The surface this binder covers belongs to an alpha/beta fold hydrolase from Litorivicinus lipolyticus. Helices there present hydrophobic side chains among several arginines, and neighbouring loops add aspartates and exposed backbone.

Target sequence: MHTRVIGGWGFDSAVLAHLGAAQPWYQTLELTEPTVLIGWSLGGVVATEALDHPLVCGLVTLATPGHFGAQVDPRFFHRLQRSVQRDPGAALARFHPWIVGEPFDGKRADTVQLDQGLARLAASDCAGSWAQSPVAQLHLVGRDDVLFSDTDQHAIDGGHGFAWQNRGDTTNAIEAFIDAL

Starting binder, a 69-residue minibinder: NLFDRLGVDLDAFEDDASEEASDREAERIRRSGLSPRNLKKIAALLQFWAEFGDGNSDEIRAAARAILQ

This is the structural model for those sequences.
Amino acid sequence: MHTRVIGGWGFDSAVLAHLGAAQPWYQTLELTEPTVLIGWSLGGVVATEALDHPLVCGLVTLATPGHFGAQVDPRFFHRLQRSVQRDPGAALARFHPWIVGEPFDGKRADTVQLDQGLARLAASDCAGSWAQSPVAQLHLVGRDDVLFSDTDQHAIDGGHGFAWQNRGDTTNAIEAFIDAL
Amino acid sequence: NLFDRLGVDLDAFEDDASEEASDREAERIRRSGLSPRNLKKIAALLQFWAEFGDGNSDEIRAAARAILQ
């Protein structure tokens, strides 16, 4: 079974290369064979938008909110957005440790991609698409995710970056899901 | 939103909020009976708020630390 990983906002998608062939949230998704999509945060929004694609045979979301605007006060992303506009390098250098607990070096999205990504996340509403799609789905959240206070269902020990912080449990959950398809 | 679900008044931490308002809200949160995990989440969000904001950043960082006391 082929997998395609779609990275989260502000990170080089290589941070999740241990889960499969990875691409950033802003890259056009092109599939040539039956594929399980694995999307992290904003990458999960992008993956959700592709649920109608005939080659998508499974969806895994990692820390993707069902409805971002209902879960997060918009003033939070506006502050991040302003910091990105002033100095995107400094903004990401502060953002990376806040998400994964350590600095992260990698390919940087440009300011336009960063702004469009935040707007896309803020406007997203995935819960309806998840409920309507017949595609098999696994929705994972971090037990300590600072951006979510909700359910214990499908919780992995770790924060918003649990897929990096807890690579083992994340990989095991995804493999079990794929094996059951 | 997230702060509403955890019972936090984000207005107390706005850039033009008084130090008294942020101190009062931090004390209320610390004594709220929320779990240590949820208090850590609130503190981390306030640290984000201070890191990416203008104005009263030192007061908000102090509030975040006080919540975990």
């Amino acid at each position: 079974m082929h997998t395609r990983v779609i990275g989260g906002w502000g990170f080089d998608s290589a941070v999740l290369a241990h889960l499969g062939a990875a691409q950033p949230w802003y890259q056009t998704l092109e599939l040539t064979e039956p594929t399980v999509l694995i999307g992290w945060s904003l990458g999960g929004v992008v993956a959700t938008e592709a649920l109608d694609h005939p080659l998508v045979c499974g969806l895994v979301t990692l820390a993707t909110p069902g409805h971002f605007g209902a879960q997060v006060d918009p003033r939070f992303f506006h502050r991040l957005q302003r910091s990105v506009q002033r100095d995107p390098g400094a903004a990401l250098a502060r953002f990376h440790p806040w998400i994964v607990g350590e600095p992260f070096d990698g390919k940087r999205a440009d300011t336009v991609q960063l702004d469009q990504g935040l707007a896309r996340l803020a406007a997203s509403d995935c819960a309806g698409s998840w409920a309507q799609s017949p595609v098999a789905q696994l929705h994972l959240v971090g037990r300590d995710d600072v951006l979510f206070s909700d359910t214990d269902q499908h919780a992995i020990d770790g924060g918003h970056g649990f897929a990096w912080q807890n690579r083992g449990d994340t990989t095991n959950a995804i493999e079990a899901f794929i094996d059951a398809l | 939103n997230l702060f509403d679900r955890l019972g936090v008044d984000l207005d107390a931490f706005e850039d033009d909020a008084s130090e008294e308002a942020s101190d009062r809200e931090a004390e209320r949160i610390r004594r709220s009976g929320l779990s240590p995990r949820n208090l850590k989440k609130i503190a981390a969000l306030l640290q984000f708020w201070a890191e990416f904001g203008d104005g009263n950043s030192d007061e908000i960082r102090a509030a975040a630390r006080a919540i975990l006391q």

Every structure and every effect on binding described here is a computational prediction, not a measurement. Each candidate makes one replacement in the working design, the best binder so far, and is compared with it.

## Candidate 1: F48L

F48, on the binder's third helix, rests against the target's F76, L80 and W98. Following F48L, predicted binding is essentially unaltered. Leucine keeps F76 and W98 but loses L80, so a smaller hydrophobe seems adequate in this setting. The working design retains F48.

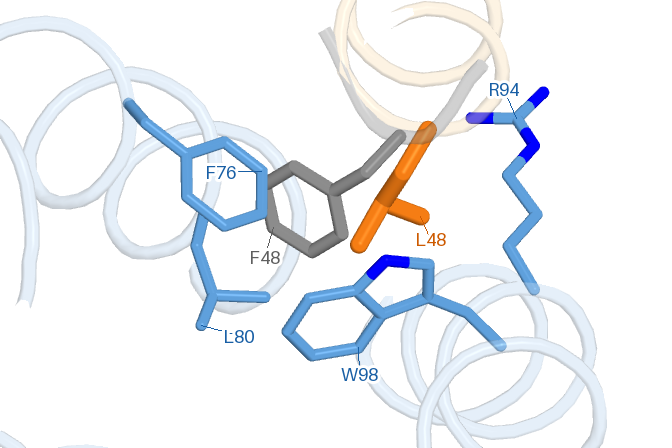
F48L beside target F76, L80, R94 and W98, with the old side chain gray, the new one orange and target residues blue. Dashes in these pictures mark polar contacts in a single prediction; only those that persist from model to model count as bonds in the text.

## Candidate 2: D11V

The binder's loop residue D11 forms a salt bridge with the target's R75. With D11V, predicted affinity decreases. Valine finds no consistent partner, and losing the charge pair probably explains the drop. D11 stays.

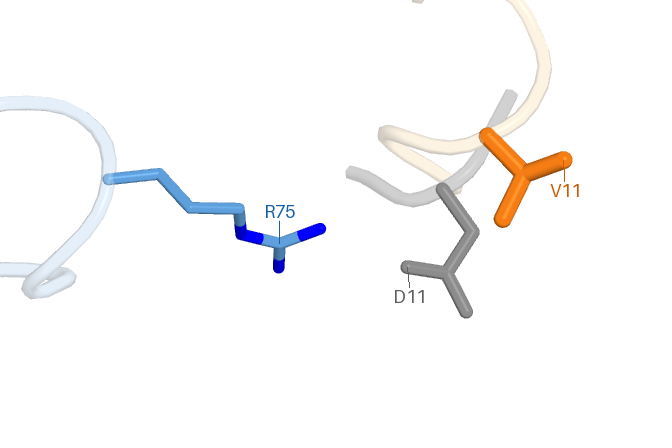
D11V with target R75.

## Candidate 3: F48H

Histidine replaces the binder's F48, the ring lying against target F76, L80 and W98. Carrying F48H, the binder is predicted to bind far worse, and the model cannot place it reliably. A polar ring likely suits these greasy neighbours poorly, and the replacement is dropped.

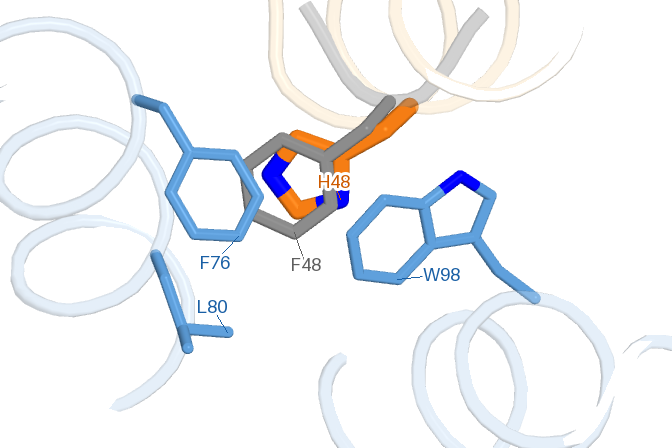
F48H with target F76, L80 and W98.

## Candidate 4: A44V

A44, on the binder's third helix, hydrogen-bonds through its backbone to the target's W98. Carrying A44V, the modelled complex appears about as stable as before. Valine keeps that bond and adds packing against target W98 and V146, but binder F48 loses L80 and binder F52 loses A91. Gains and losses may cancel, and A44 remains.

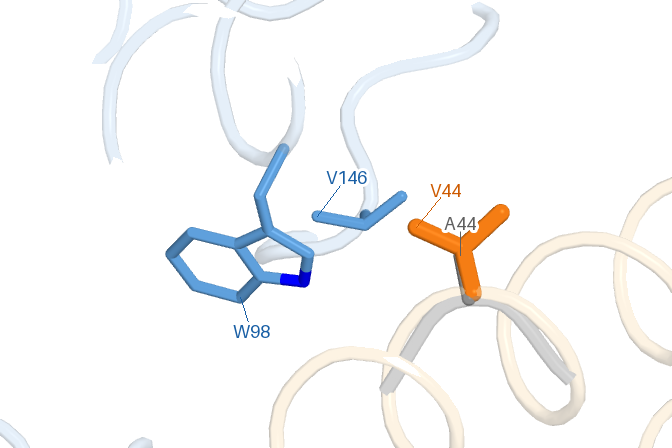
A44V with target W98 and V146.

## Candidate 5: K41V

K41, on the same binder helix, hydrogen-bonds to the backbone of target R143 and F148 and lies along D144, D145 and V146. Following K41V, predicted binding is enhanced, and V41 joins the working design.

Valine only grazes target D145, V146 and F148, but the binder's R37 takes over both backbone hydrogen bonds. In doing so it gives up a salt bridge to D144 and a close approach to the positively charged R143. The benefit may come from letting R37 settle into a better position.

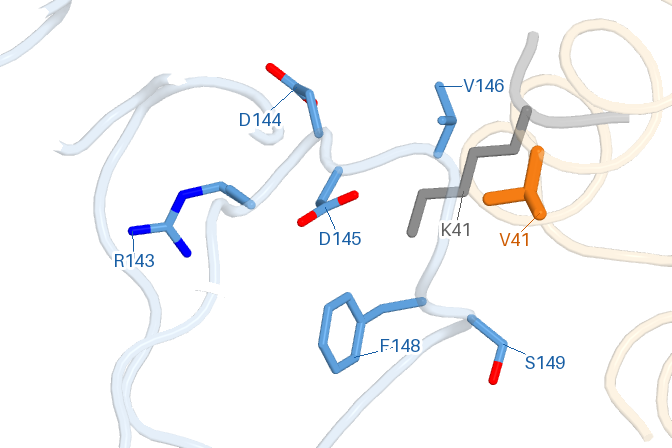
K41V with target R143, D144, D145, V146, F148 and S149.

## Candidate 6: F48M

With V41 in place, the binder's F48 still meets target F76, L80 and W98. For the F48M variant, computed affinity falls. Methionine holds F76 and W98 but misses L80, and contacts at the binder's N-terminus shift. A flexible chain probably fills this space less well than a flat ring, so F48 stays.

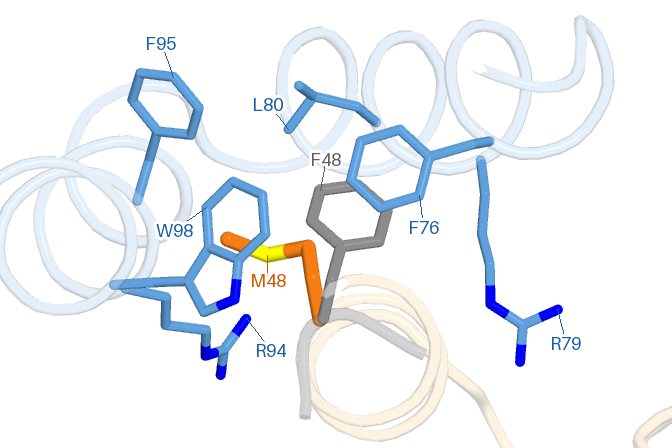
F48M with target F76, R79, L80, R94, F95 and W98.

## Candidate 7: E51D

In the working design, E51 on the third helix only brushes the target's R94. Carrying E51D, the binder is expected to bind about equally well. Aspartate makes the same glancing contact with the same charge, suggesting that length matters little here. E51 is kept.

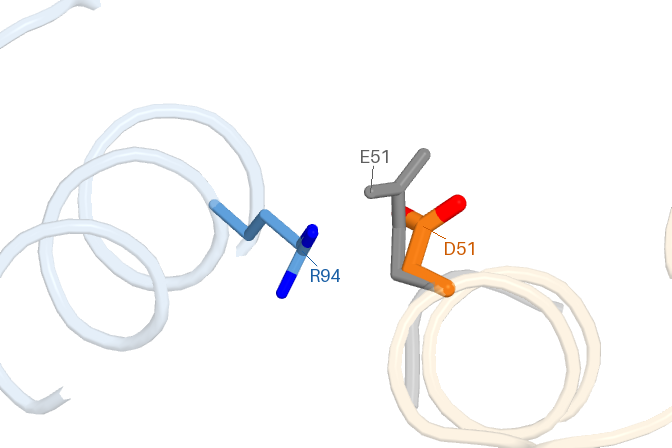
E51D with target R94.

## Candidate 8: L10E

L10, in a binder loop, leans on the target's D73 and R75. Carrying L10E, the complex is predicted to be far less stable, with no dependable binding arrangement. Although glutamate could in principle pair with R75, it removes hydrophobic packing and brings negative charge near D73, either of which might be responsible. L10 stays.

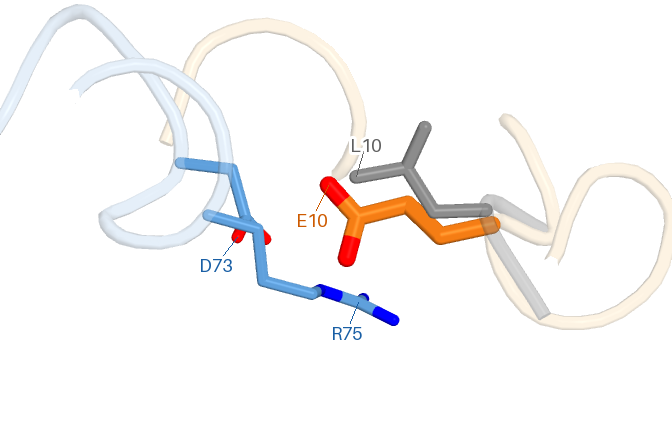
L10E laid onto the earlier design's pose, with target D73 and R75.

## Candidate 9: F48L

Leucine again replaces the binder's F48 against target F76, L80 and W98, now alongside V41. Following F48L, predicted binding is reduced. L80 is lost as before, and this time binder F52 also loses target F95. The tolerance seen in the starting design evidently depends on the rest of the binder. F48 is retained.

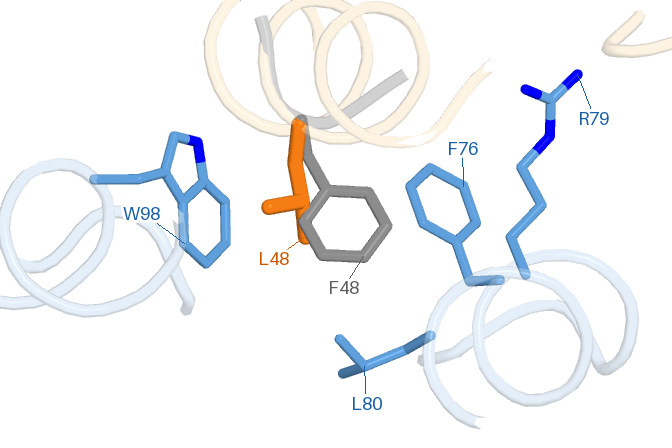
F48L with target F76, R79, L80 and W98.

## Candidate 10: L45A

L45, on the binder's third helix, sits against the target's W98. With L45A, modelled affinity decreases. Alanine hardly reaches V146 and leaves W98, while binder R37 returns to its earlier position close to target R143 and D144. Leucine's bulk probably helps seat the helix, and it stays.

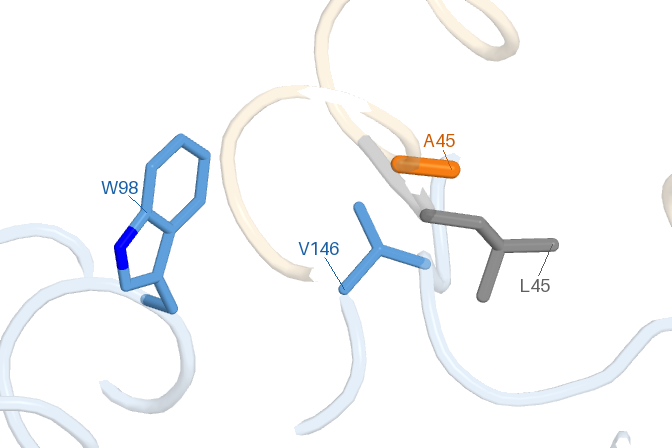
L45A with target W98 and V146.

## Candidate 11: E51H

Histidine replaces the binder's E51, which lightly touches target R94. Carrying E51H, the binder is predicted to bind far worse. Histidine skims R94 and W98, and several N-terminal contacts disappear. Since aspartate was tolerated, negative charge near R94 may matter, though such faint contacts hardly explain so large a loss. E51 remains.

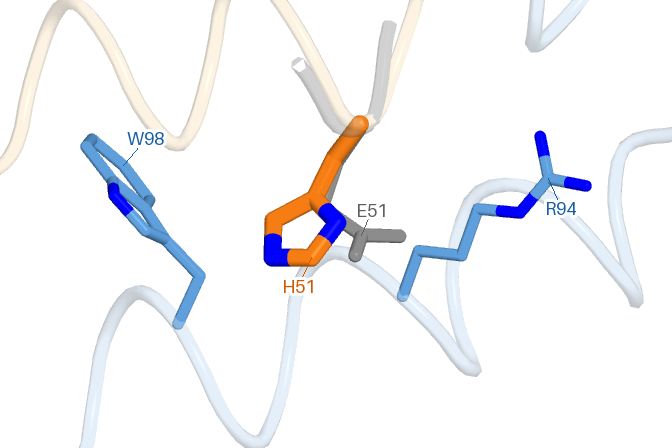
E51H with target R94 and W98.

## Candidate 12: S22I

S22, on the binder's second helix, has no lasting contact with the target. Carrying S22I, the modelled complex appears more stable, and I22 joins V41 in the working design.

Isoleucine makes no lasting contact either, but binder F48 now reaches target F95, while binder L2 loses L147. The replacement may firm up the binder's own fold and adjust how the third helix sits, although the contacts do not establish this.

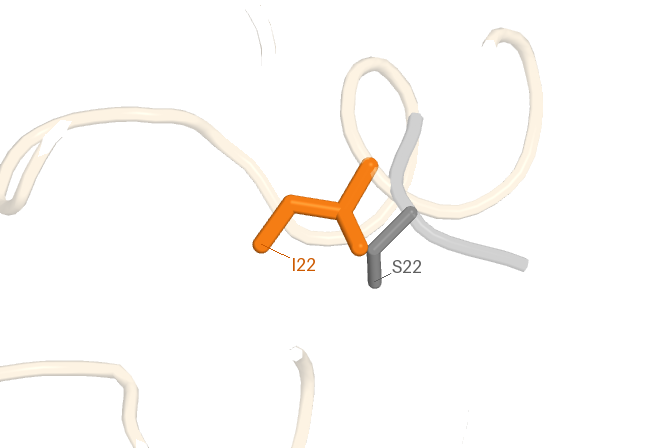
S22I, with no target residue close enough to be drawn.

## Candidate 13: F48M

The binder's F48 now nestles among target F76, L80, F95 and W98. Following F48M, predicted binding is greatly reduced. Methionine keeps only F76 and W98, and binder L45 also loses W98. The penalty is larger than before, perhaps because the ring now has more packing to give up. F48 stays.

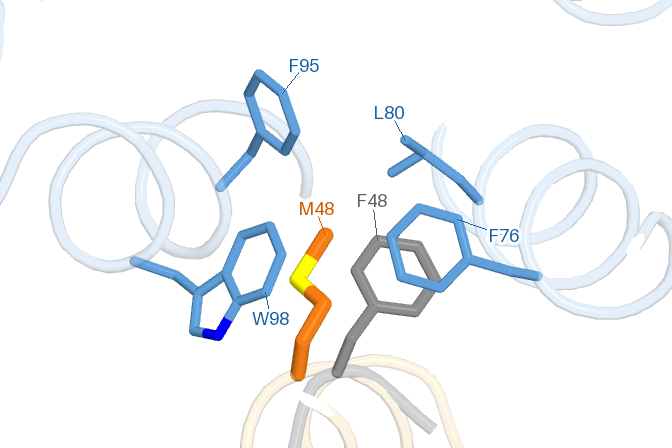
F48M with target F76, L80, F95 and W98.

## Candidate 14: W49Q

W49, on the binder's third helix, spreads across target R75, F76 and R79, and its backbone hydrogen-bonds to R79. For the W49Q variant, computed affinity falls sharply. Glutamine retains only packing against R79. Tryptophan's broad face can cover both an aromatic ring and arginine side chains, which a slim amide probably cannot. W49 is kept.

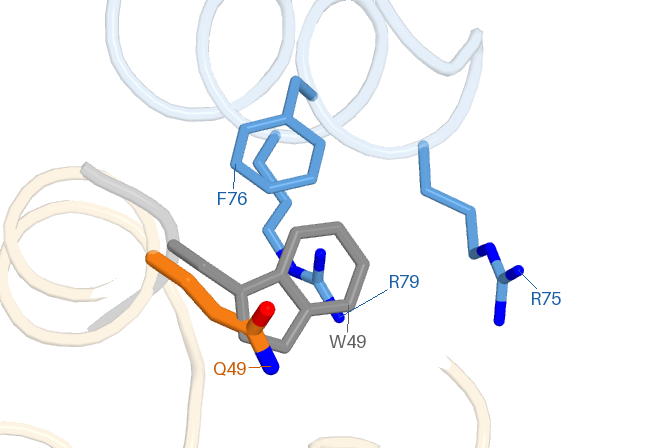
W49Q with target R75, F76 and R79.

## Candidate 15: F52V

Further along that helix, the binder's F52 fits among target R79, L80, S83, A91, R94 and F95. Carrying F52V, the binder is expected to bind worse. Valine keeps R79 and S83 and gains a backbone hydrogen bond to R86, but seems too short to fill the pocket. F52 remains.

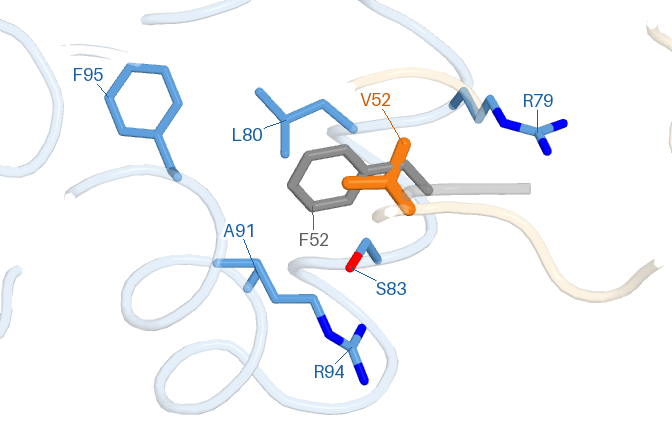
F52V with target R79, L80, S83, A91, R94 and F95.

## Candidate 16: F52L

Leucine now replaces the binder's F52 in the same pocket between target R79 and F95. Carrying F52L, the complex is predicted to be much less stable. Leucine touches only R79 and L80 and, as with valine, binder F48 loses target F76. Both results suggest the pocket needs the ring, though the contacts do not clearly explain why leucine fares worse. F52 stays.

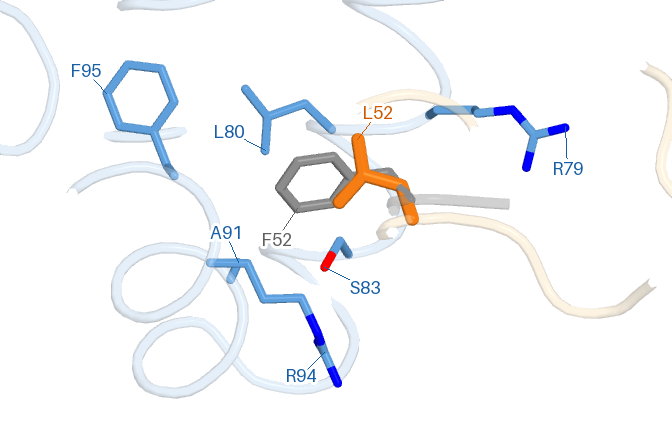
F52L with target R79, L80, S83, A91, R94 and F95.

## Candidate 17: F48L

With both V41 and I22 present, leucine replaces the binder's F48 among target F76, L80, F95 and W98. Following F48L, predicted binding is greatly reduced. Leucine misses L80 and F95, binder L10 loses F76, and binder R37 loses its hydrogen bond to F148. This replacement has gone from neutral to costly to very costly, suggesting that the improved interface relies increasingly on the ring. F48 is retained.

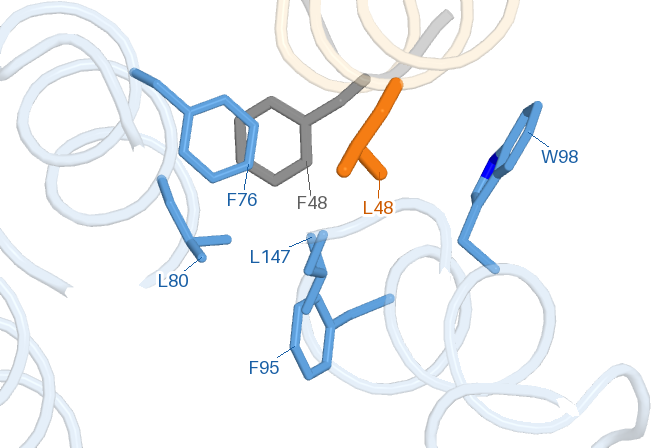
F48L with target F76, L80, F95, W98 and L147.

## What the target asks of a binder

The best design carries S22I/K41V. Its interface is modelled with confidence, and it is predicted to bind far better than the starting design.

Final sequence: NLFDRLGVDLDAFEDDASEEAIDREAERIRRSGLSPRNLKVIAALLQFWAEFGDGNSDEIRAAARAILQ

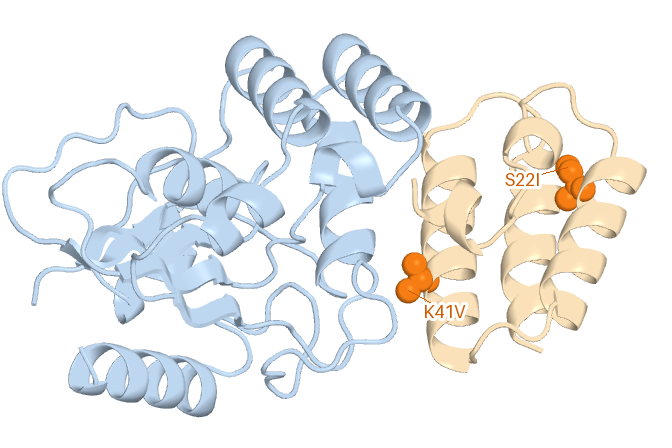
The final complex, with the target pale blue, the binder pale orange and the side chains that differ from the start as orange spheres.

The predictions favor a hydrophobic face on the binder's third helix: leucine at 45, phenylalanine at 48 and 52, and tryptophan at 49. Together these cover the target's F76, L80, F95 and W98 and lie against its arginine side chains. The binder's L10 adds packing against target D73, R75 and F76.

Around that core, they favor acidic residues facing the target's arginines. Binder D11 pairs with R75, and position 51 near R94 accepts glutamate or aspartate. Binder E14, D15 and D54 also form modelled salt bridges, to R75, R79 and R86 respectively, but were not tested. Valine is preferred to lysine at binder position 41, apparently freeing R37 to hydrogen-bond with the target's loop backbone, and isoleucine is preferred to serine at 22, away from the interface.

The predictions argue against shrinking the core side chains or making them polar, putting glutamate at binder position 10, and removing the negative charge at 11 or 51. They also caution against assuming that a replacement tolerated in an early design will be tolerated in a later one.